The target was outer membrane lipoprotein blc from Salinivirgaceae.

Target sequence: MYKSLAFSIILSIVFFSCSMPKFNPDTTQAIKSLHVDRYMGKWYEIYRLPMRAEKDLVNVTATYTLRNDNRIDVLNEGYKHHPGGKHKKAKALAWQPNPEIDGALIVRFFGLFKADYLILALDDDYQWAVVSTLSRKYAWVLAREPDISTDLEQKLLDTAQSFNIDTSRFIKTVQQW

Starting minibinder sequence: MITEEELDELIDEALDLLKKALKGNEEAKAELIKFVDENPEYQEDFAHVYVDEDDLDFDAFED

A model of the two together, with the target as the first chain:
């Protein structure tokens, strides 16, 4: 009797511990509110975490266009090795699956490959953004201009680091227009 | 858990199939859909792929 009760208590404790501490529903750390129309248009990639798809690409940009159904047309572009190099493109569709978290998007490339797109930090005037996947394996610093000041650059690296992005692995994207 | 080299091989296969599918190869399209369904944990690693050919059907997988 006594041993059976102690066993049940231990088992209950193990289950509680294995289920992890409960979090508020939002575990993305994405911004809650976004004026989607202001986020549209062209963004320059200033930094990226290493990714095979962008290896040796320069002048990487992303252009977002709002559709009539409120989904977003995505066009990513880059140039192989140098500004006059082979022009490379990626096409995607993006949407906001949770209306309570505006900055958490799903992006589906070529109608097939899905990834998270989490806006972790966004400038009040929509001039820069820090974006990552939920895993933090992929991340970007985006700006409306191809160059940003050294002070802003350091602030954005610190901001990215505060969201558990491994900024020691950041690659500064070559922007030569 | 796969090695970095094994992941590179999966990505290479996905990209090869994607380029063929975007050129109108229906067998490659079907094969790629199956390949992605069989490798759900690597979808973000297949994402952001870039293509460089002008005669590609970018809507090959869209409805």
């Amino acid at each position: 009797m006594y041993k059976s009760l102690a066993f049940s208590i231990i088992l209950s404790i193990v289950f509680f511990s294995c289920s992890m501490p409960k979090f508020n529903p939002d575990t993305t750390q994405a911004i809650k509110s976004l004026h989607v129309d202001r986020y549209m248009g062209k963004w320059y990639e200033i930094y990226r975490l290493p990714m095979r798809a962008e290896k040796d690409l320069v002048n990487v940009t992303a252009t977002y266009t709002l559709r009539n159904d409120n989904r977003i047309d995505v066009l990513n572009e880059g140039y192989k090795h140098h500004p006059g190099g082979k022009h490379k493109k990626a096409k995607a569709l993006a949407w906001q699956p949770n209306p309570e978290i505006d900055g958490a998007l799903i992006v589906r490339f070529f109608g097939l490959f899905k990834a998270d797109y989490l806006i972790l930090a966004l400038d009040d005037d929509y001039q820069w953004a820090v974006v990552s996947t939920l895993s933090r394996k992929y991340a970007w610093v985006l700006a409306r201009e191809p160059d940003i000041s050294t002070d802003l650059e350091q602030k954005l690296l610190d901001t990215a680091q505060s969201f558990n992005i491994d900024t020691s692995r950041f690659i500064k994207t070559v922007q030569q227009w | 858990m796969i090695t970095e080299e094994e992941l590179d091989e999966l990505i290479d296969e996905a990209l090869d199939l994607l380029k063929k599918a975007l050129k109108g190869n229906e067998e490659a399209k079907a094969e790629l859909i199956k390949f992605v369904d069989e490798n759900p944990e690597y979808q973000e690693d297949f994402a952001h792929v870039y293509v460089d050919e002008d005669d590609l059907d970018f809507d090959a997988f869209e409805d």

All structures and changes in binding were predicted, not measured.

## Variant 1: E44L, F46Y

Predicted binding by the E44L/F46Y variant trailed far behind that of the starting design, which remained the template. In binder helix 3, E44 had hydrogen-bonded to target S135. Leucine packed against target A115, T133 and Y138 but could not make that bond, which may have outweighed removing a negative charge near target D116. Y46, like F46, contacted target F113.

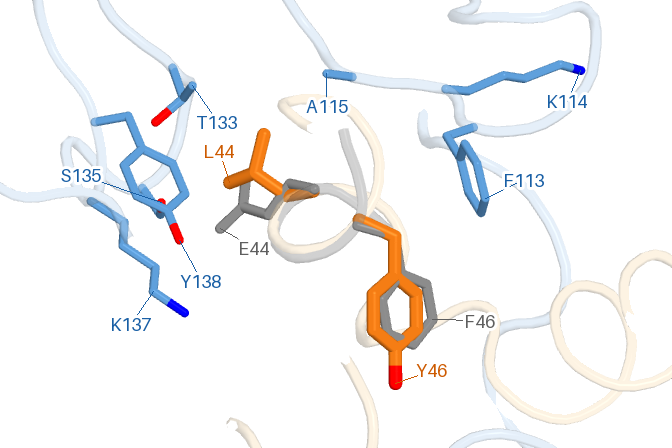
E44L and F46Y near target F113, S135 and Y138, with the old binder overlaid on the new pose (old side chains gray, new orange, target residues blue). Dashes in these pictures mark polar contacts in a single prediction; the text follows the consensus of the predictions, so the two can differ.

## Variant 2: D8E, F46A

The modelled interaction between the target and the D8E/F46A variant suffered. D8, in helix 1, had held target R52 through a salt bridge and a backbone hydrogen bond, whereas the longer glutamate only grazed it. A46 still reached target F113, but binder V49 no longer did. Either mutation could have been responsible.

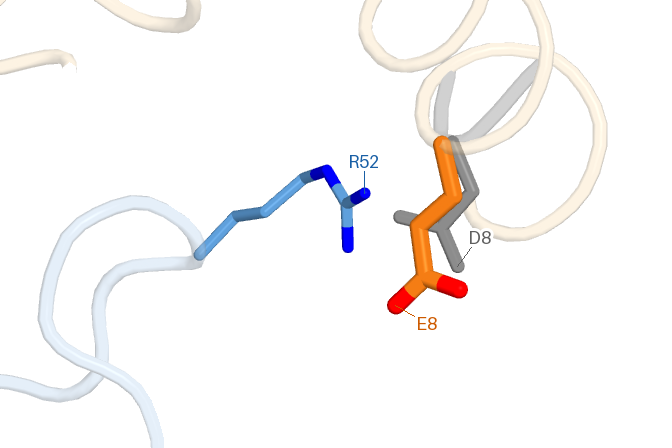
D8E beside target R52.

## Variant 3: D12L, D45L

When D12L and D45L were put into the binder, predicted affinity fell sharply. D12L removed a salt bridge to target R52. D45L removed another to target K137, along with a hydrogen bond to target Y138. Neither leucine found substantial packing in exchange, suggesting that these basic sites preferred a carboxylate.

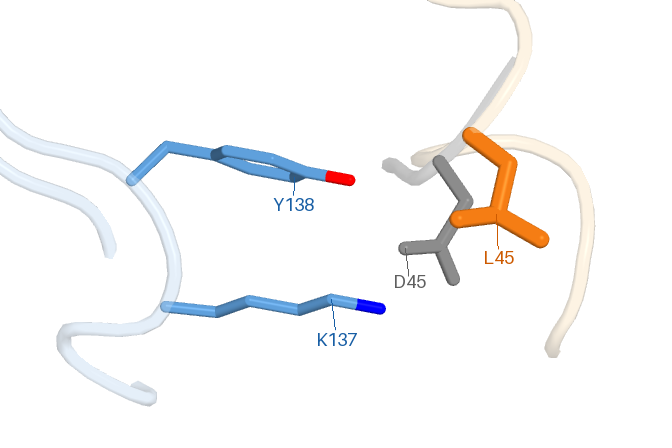
D45L beside target K137 and Y138.

## Variant 4: L15E, Q43D, H48M

For L15E/Q43D/H48M, binding was expected to rise, and this variant became the template. L15 had made no persistent target contact, but E15 joined binder D8 and D12 in pairing with target R52. D43 kept the hydrogen bond to the backbone of target K114 and added packing against that residue and target F113. In the loop after helix 3, the flexible, nonpolar M48 retained target M51 and W140 and exchanged F109 for Y138. The three contributions could not be separated.

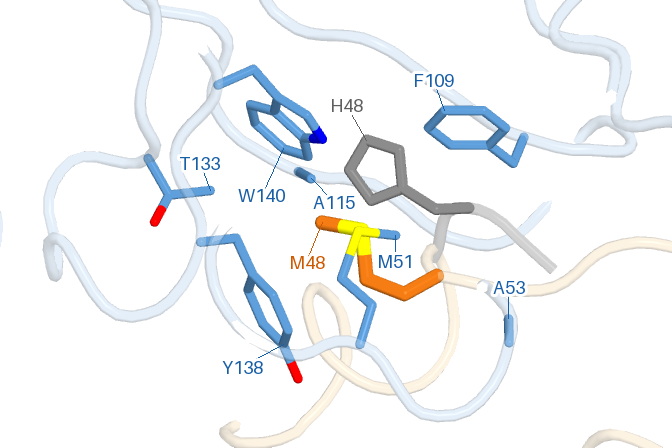
H48M among target M51, F109, Y138 and W140.

## Variant 5: D8E, L32Y, V49R

D8E/L32Y/V49R strongly destabilized the modelled complex. E8 again lost the bonds to target R52, while Y32, in helix 2, kept the leucine's partners. V49 had lain against target F110 and F113; arginine retained only F110 and brought a charge to a hydrophobic surface, a plausible penalty. Binder D43 also let go of target K114.

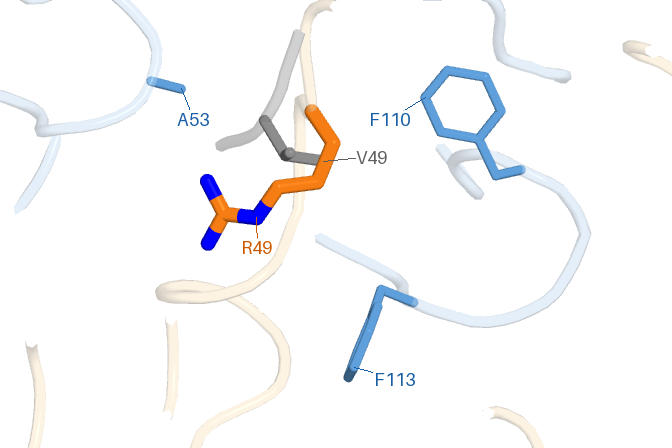
V49R near target A53, F110 and F113.

## Variant 6: F58L, F61L

F58L and F61L were predicted to make the binder more potent at binding the target, and both were carried forward. In the C-terminal loop, L58 kept target K91 but lost F110, and L61 kept target L112 but lost G111. Meanwhile, binder D59 gained a salt bridge to target K91, and binder E62 a hydrogen bond to the backbone of target G111. The smaller side chains may have let these acidic neighbors settle closer.

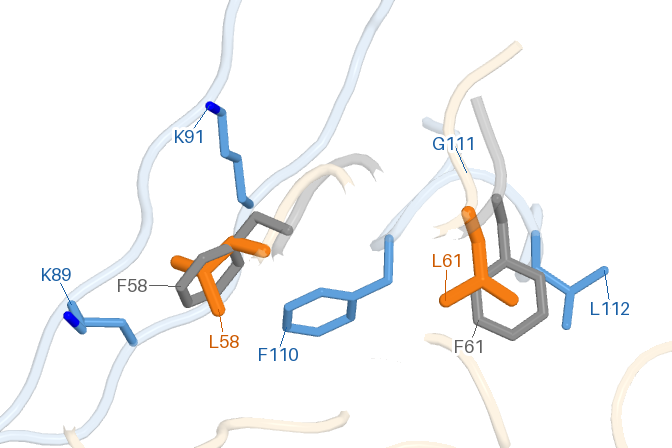
F58L and F61L near target K91, F110, G111 and L112.

## Variant 7: Y50E, D57K

Computed binding by the Y50E/D57K variant fell far short of the template's. The loop residue Y50 had nestled among target A53, E54, L57, N76, E77, K88, K89 and A90, and hydrogen-bonded to E54. Glutamate left this site for target R52 and a salt bridge with K80. Binder V49 lost its packing, and binder V51 its backbone hydrogen bond to target K89. Position 57 had no lasting target contact before or after.

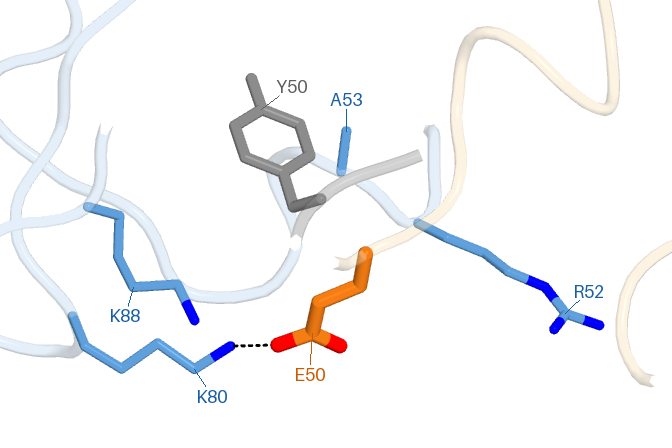
Y50E near target R52, K80 and K88, with the old binder overlaid on the new pose.

## Variant 8: Y50E, L61F

The predicted interaction with the target weakened in the Y50E/L61F variant. The restored F61 touched target F110 and G111 as well as L112. E50, however, again turned to target K80, and binder V49 and V51 lost the same contacts, suggesting that the tyrosine ring had held this stretch of loop in place.

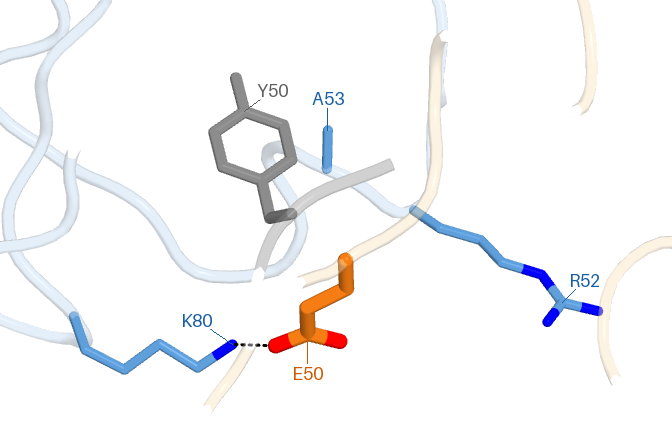
Y50E near target R52, A53 and K80, with the old binder overlaid on the new pose.

## Variant 9: D8N, Y50E

With D8N and Y50E in the binder, computed affinity fell. N8 replaced the salt bridge to target R52 with a hydrogen bond and kept the backbone bond, a modest change. E50 repeated its departure from the tyrosine's site, making it the likelier cause.

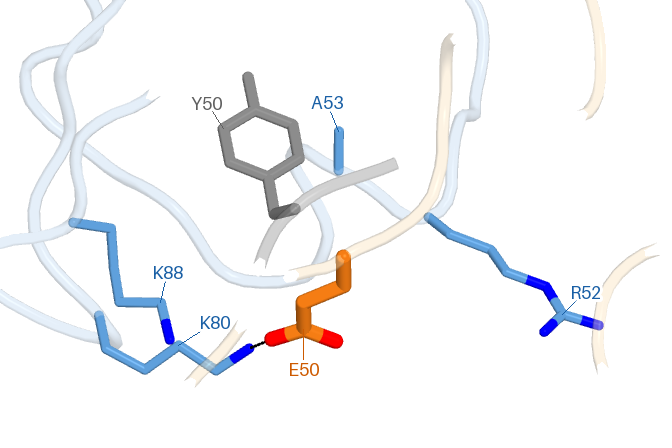
Y50E beside target R52, K80 and K88, with the old binder superimposed on the new pose.

## Variant 10: L32A, Y50E

For L32A/Y50E, binding was expected to fall. The shorter A32 kept target L112 but lost F113. E50 now formed salt bridges to both target K80 and K88, yet the backbone bond from binder V51 to target K89 was again absent. Ion pairs apparently could not replace the tyrosine's broad packing, although Y50E was not tested alone.

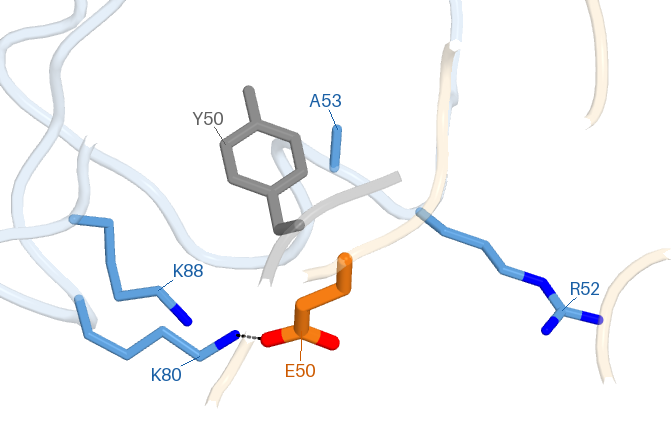
Y50E with target R52, A53, K80 and K88, the old binder overlaid on the new pose.

## Variant 11: K29A, L32A, L61F

K29A/L32A/L61F destabilized the predicted complex. Position 29 had no stable target contact with either side chain, and A32 again touched only target L112. F61 spread across target F110, G111 and L112, but binder D59 lost its salt bridge to target K91. This partly reversed the changes in variant 6, hinting that the larger ring suited this loop less well.

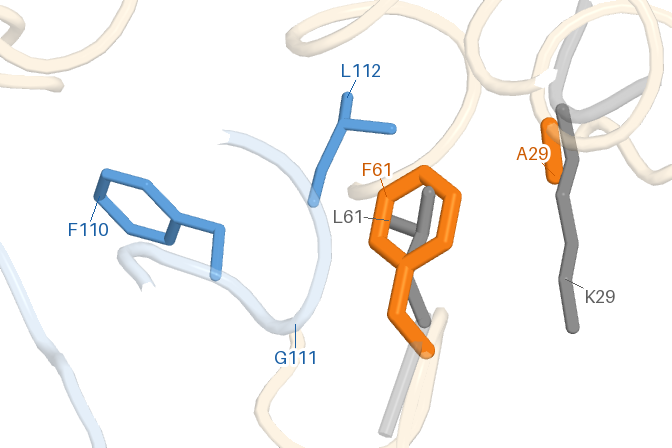
L61F and K29A, shown with target F110, G111 and L112.

## Variant 12: M48V, D52N

M48V and D52N were predicted to leave the binder much less potent at binding. The short, branched V48 touched target M51 and A53 but could not reach Y138 and W140. N52 stayed against target K86 and K88 without the salt bridge to K88. Binder V49 also lost target F110 and F113, so both packing and charge may have contributed.

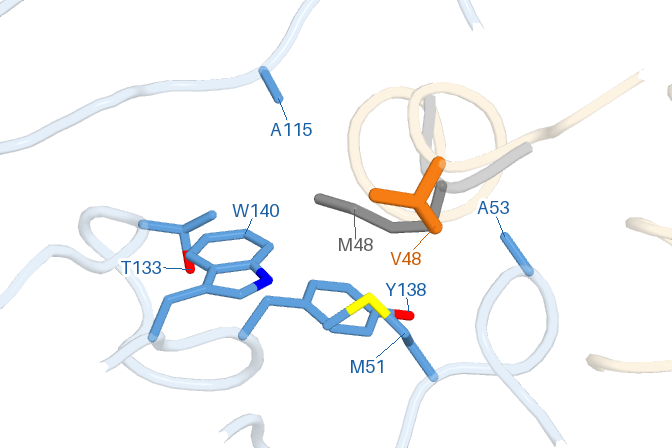
M48V among target M51, A53, Y138 and W140.

## Variant 13: E44M, L58H

Predicted binding by the E44M/L58H variant lagged far behind that of the template. Like leucine before it, M44 lay against target A115, T133 and Y138 but lacked the hydrogen bond to S135, and binder D45 again lost its packing with target Y138. H58 lost contact with target K91. New bonds from binder D52 and E53 to target K86 and H87 evidently did not compensate.

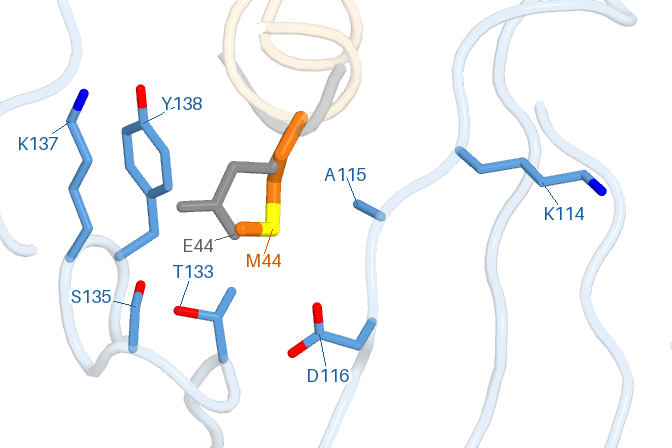
E44M near target A115, D116, T133, S135 and Y138.

## Variant 14: D8N, L32A

The modelled interaction benefited from D8N/L32A, and this variant became the template. N8 held target R52 through hydrogen bonds alone, and A32 gave up target F113 while keeping L112. Binder L58 and L61 gained contacts with target F110 and G111, respectively, though the contacts did not clearly explain the improvement. Each mutation had accompanied Y50E in a weaker variant, further implicating Y50E in those losses.

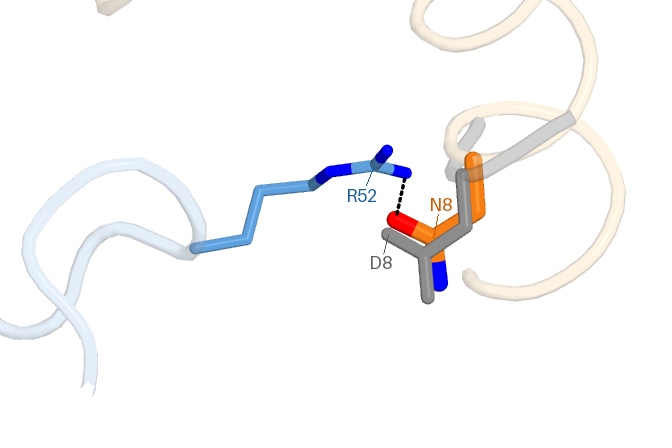
D8N beside target R52.

## Variant 15: F46Y, E62Q

When F46Y and E62Q were introduced, predicted affinity dropped. E62 had formed a salt bridge to target R108 and a hydrogen bond to the backbone of target G111; neutral glutamine kept neither and merely brushed the surface. Y46 still contacted target F113, but binder V49 lost that contact, so the cost may have been shared.

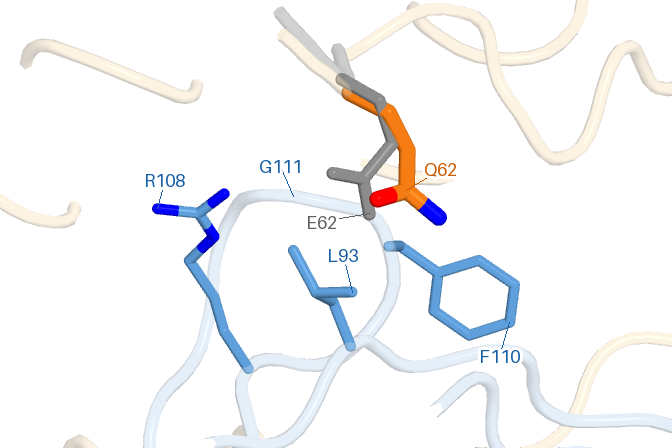
E62Q near target L93, R108, F110 and G111.

## Variant 16: Y50L, L58V

For Y50L/L58V, binding was expected to fall steeply. L50 stayed in the tyrosine's site but lost target E54, N76 and E77, including the hydrogen bond to E54. V58 kept target K91 and lost F110. Hydrophobicity alone seemed insufficient at position 50, although the valine may also have contributed.

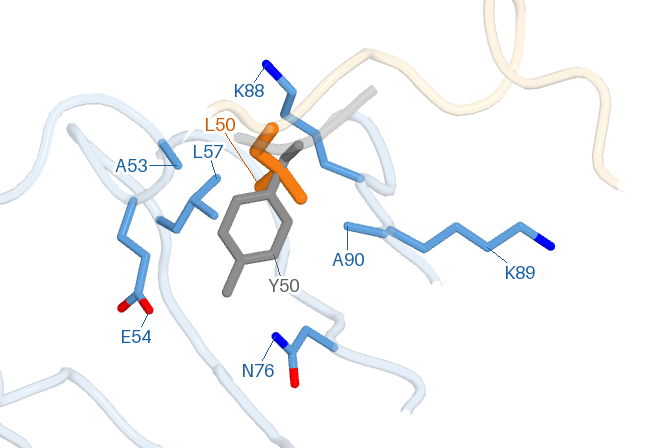
Y50L among target A53, E54, L57, N76 and K88.

## Variant 17: A47M, L61I

A47M/L61I greatly destabilized the computed complex. A47, in helix 3, had sat against target F109 and F113. Methionine left F113 and extended to target A115, T133, Y138 and W140, while binder D43 lost its hydrogen bond to target K114. I61 exchanged target G111 for L112. Despite its added contacts, the bulk at position 47 may have disturbed the seating of the helix.

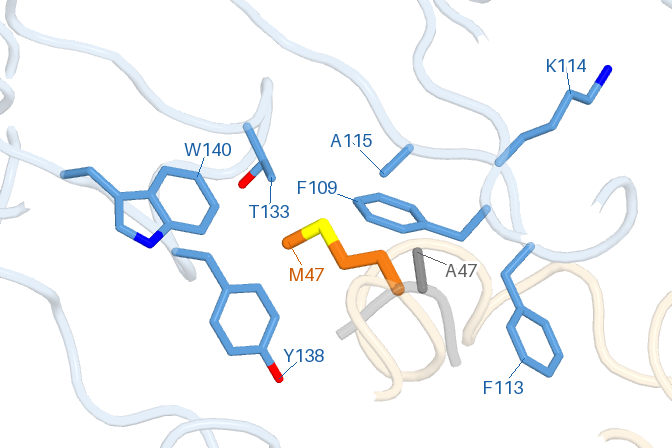
A47M among target F109, F113, A115, Y138 and W140.

## Variant 18: A47W, V51L

A47W and V51L were predicted to render the binder far less potent at binding, and the pose shifted. W47 kept target F113 but lost F109. L51 gained target F113 but lost the backbone hydrogen bond to K89. Binder N8 and I11 came away from target R52, and binder D43 found new partners in target K137 and Y138. The larger side chains probably did not fit the original arrangement.

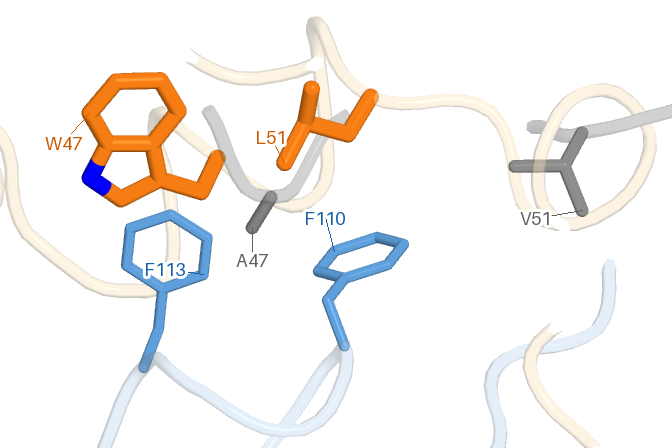
V51L and A47W near target F110 and F113, with the old binder overlaid on the new pose.

## The final design and the target's preferences

The best design was variant 14, carrying D8N, L15E, L32A, Q43D, H48M, F58L and F61L. Its predicted binding far surpassed that of the starting design, and its interface was modelled with confidence.

Final sequence: MITEEELNELIDEAEDLLKKALKGNEEAKAEAIKFVDENPEYDEDFAMVYVDEDDLDLDALED

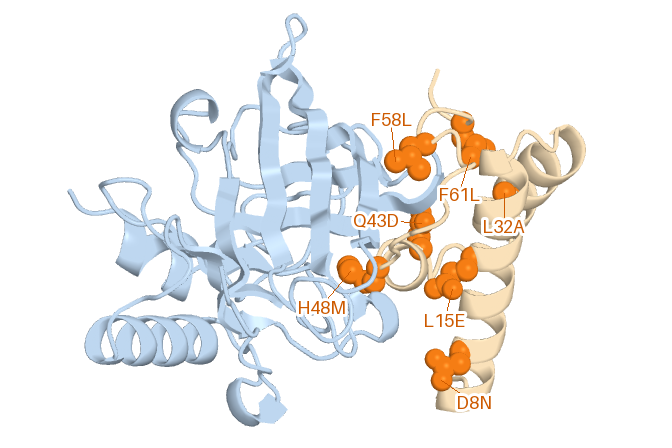
The final complex, with the target pale blue, the binder pale orange and the side chains that differ from the start as orange spheres.

The predictions favored a binder that covered target F109, F110, L112 and F113 with nonpolar side chains, notably L18, L22, V36, F46, A47 and V49. Beside these, they favored tyrosine at position 50, a methionine at 48 long enough to reach target Y138 and W140, and backbone pairing between V51 and target K89. The best combination kept positions 32 and 47 small and had leucine at 58 and 61.

Around this core, the predictions favored polar, mostly acidic binder residues: N8, D12 and E15 around target R52, D43 and E44 hydrogen-bonded to target K114 and S135, and D45, D52, D59 and E62 paired with target K137, K88, K91 and R108, respectively.

They disfavored variants with nonpolar residues at binder positions 12, 44 or 45, neutral amides at 52 or 62, glutamate at 8, bulk at 47, valine at 48, arginine at 49, or replacements of F46 or Y50. Because every variant combined mutations, these preferences at single positions remained inferences.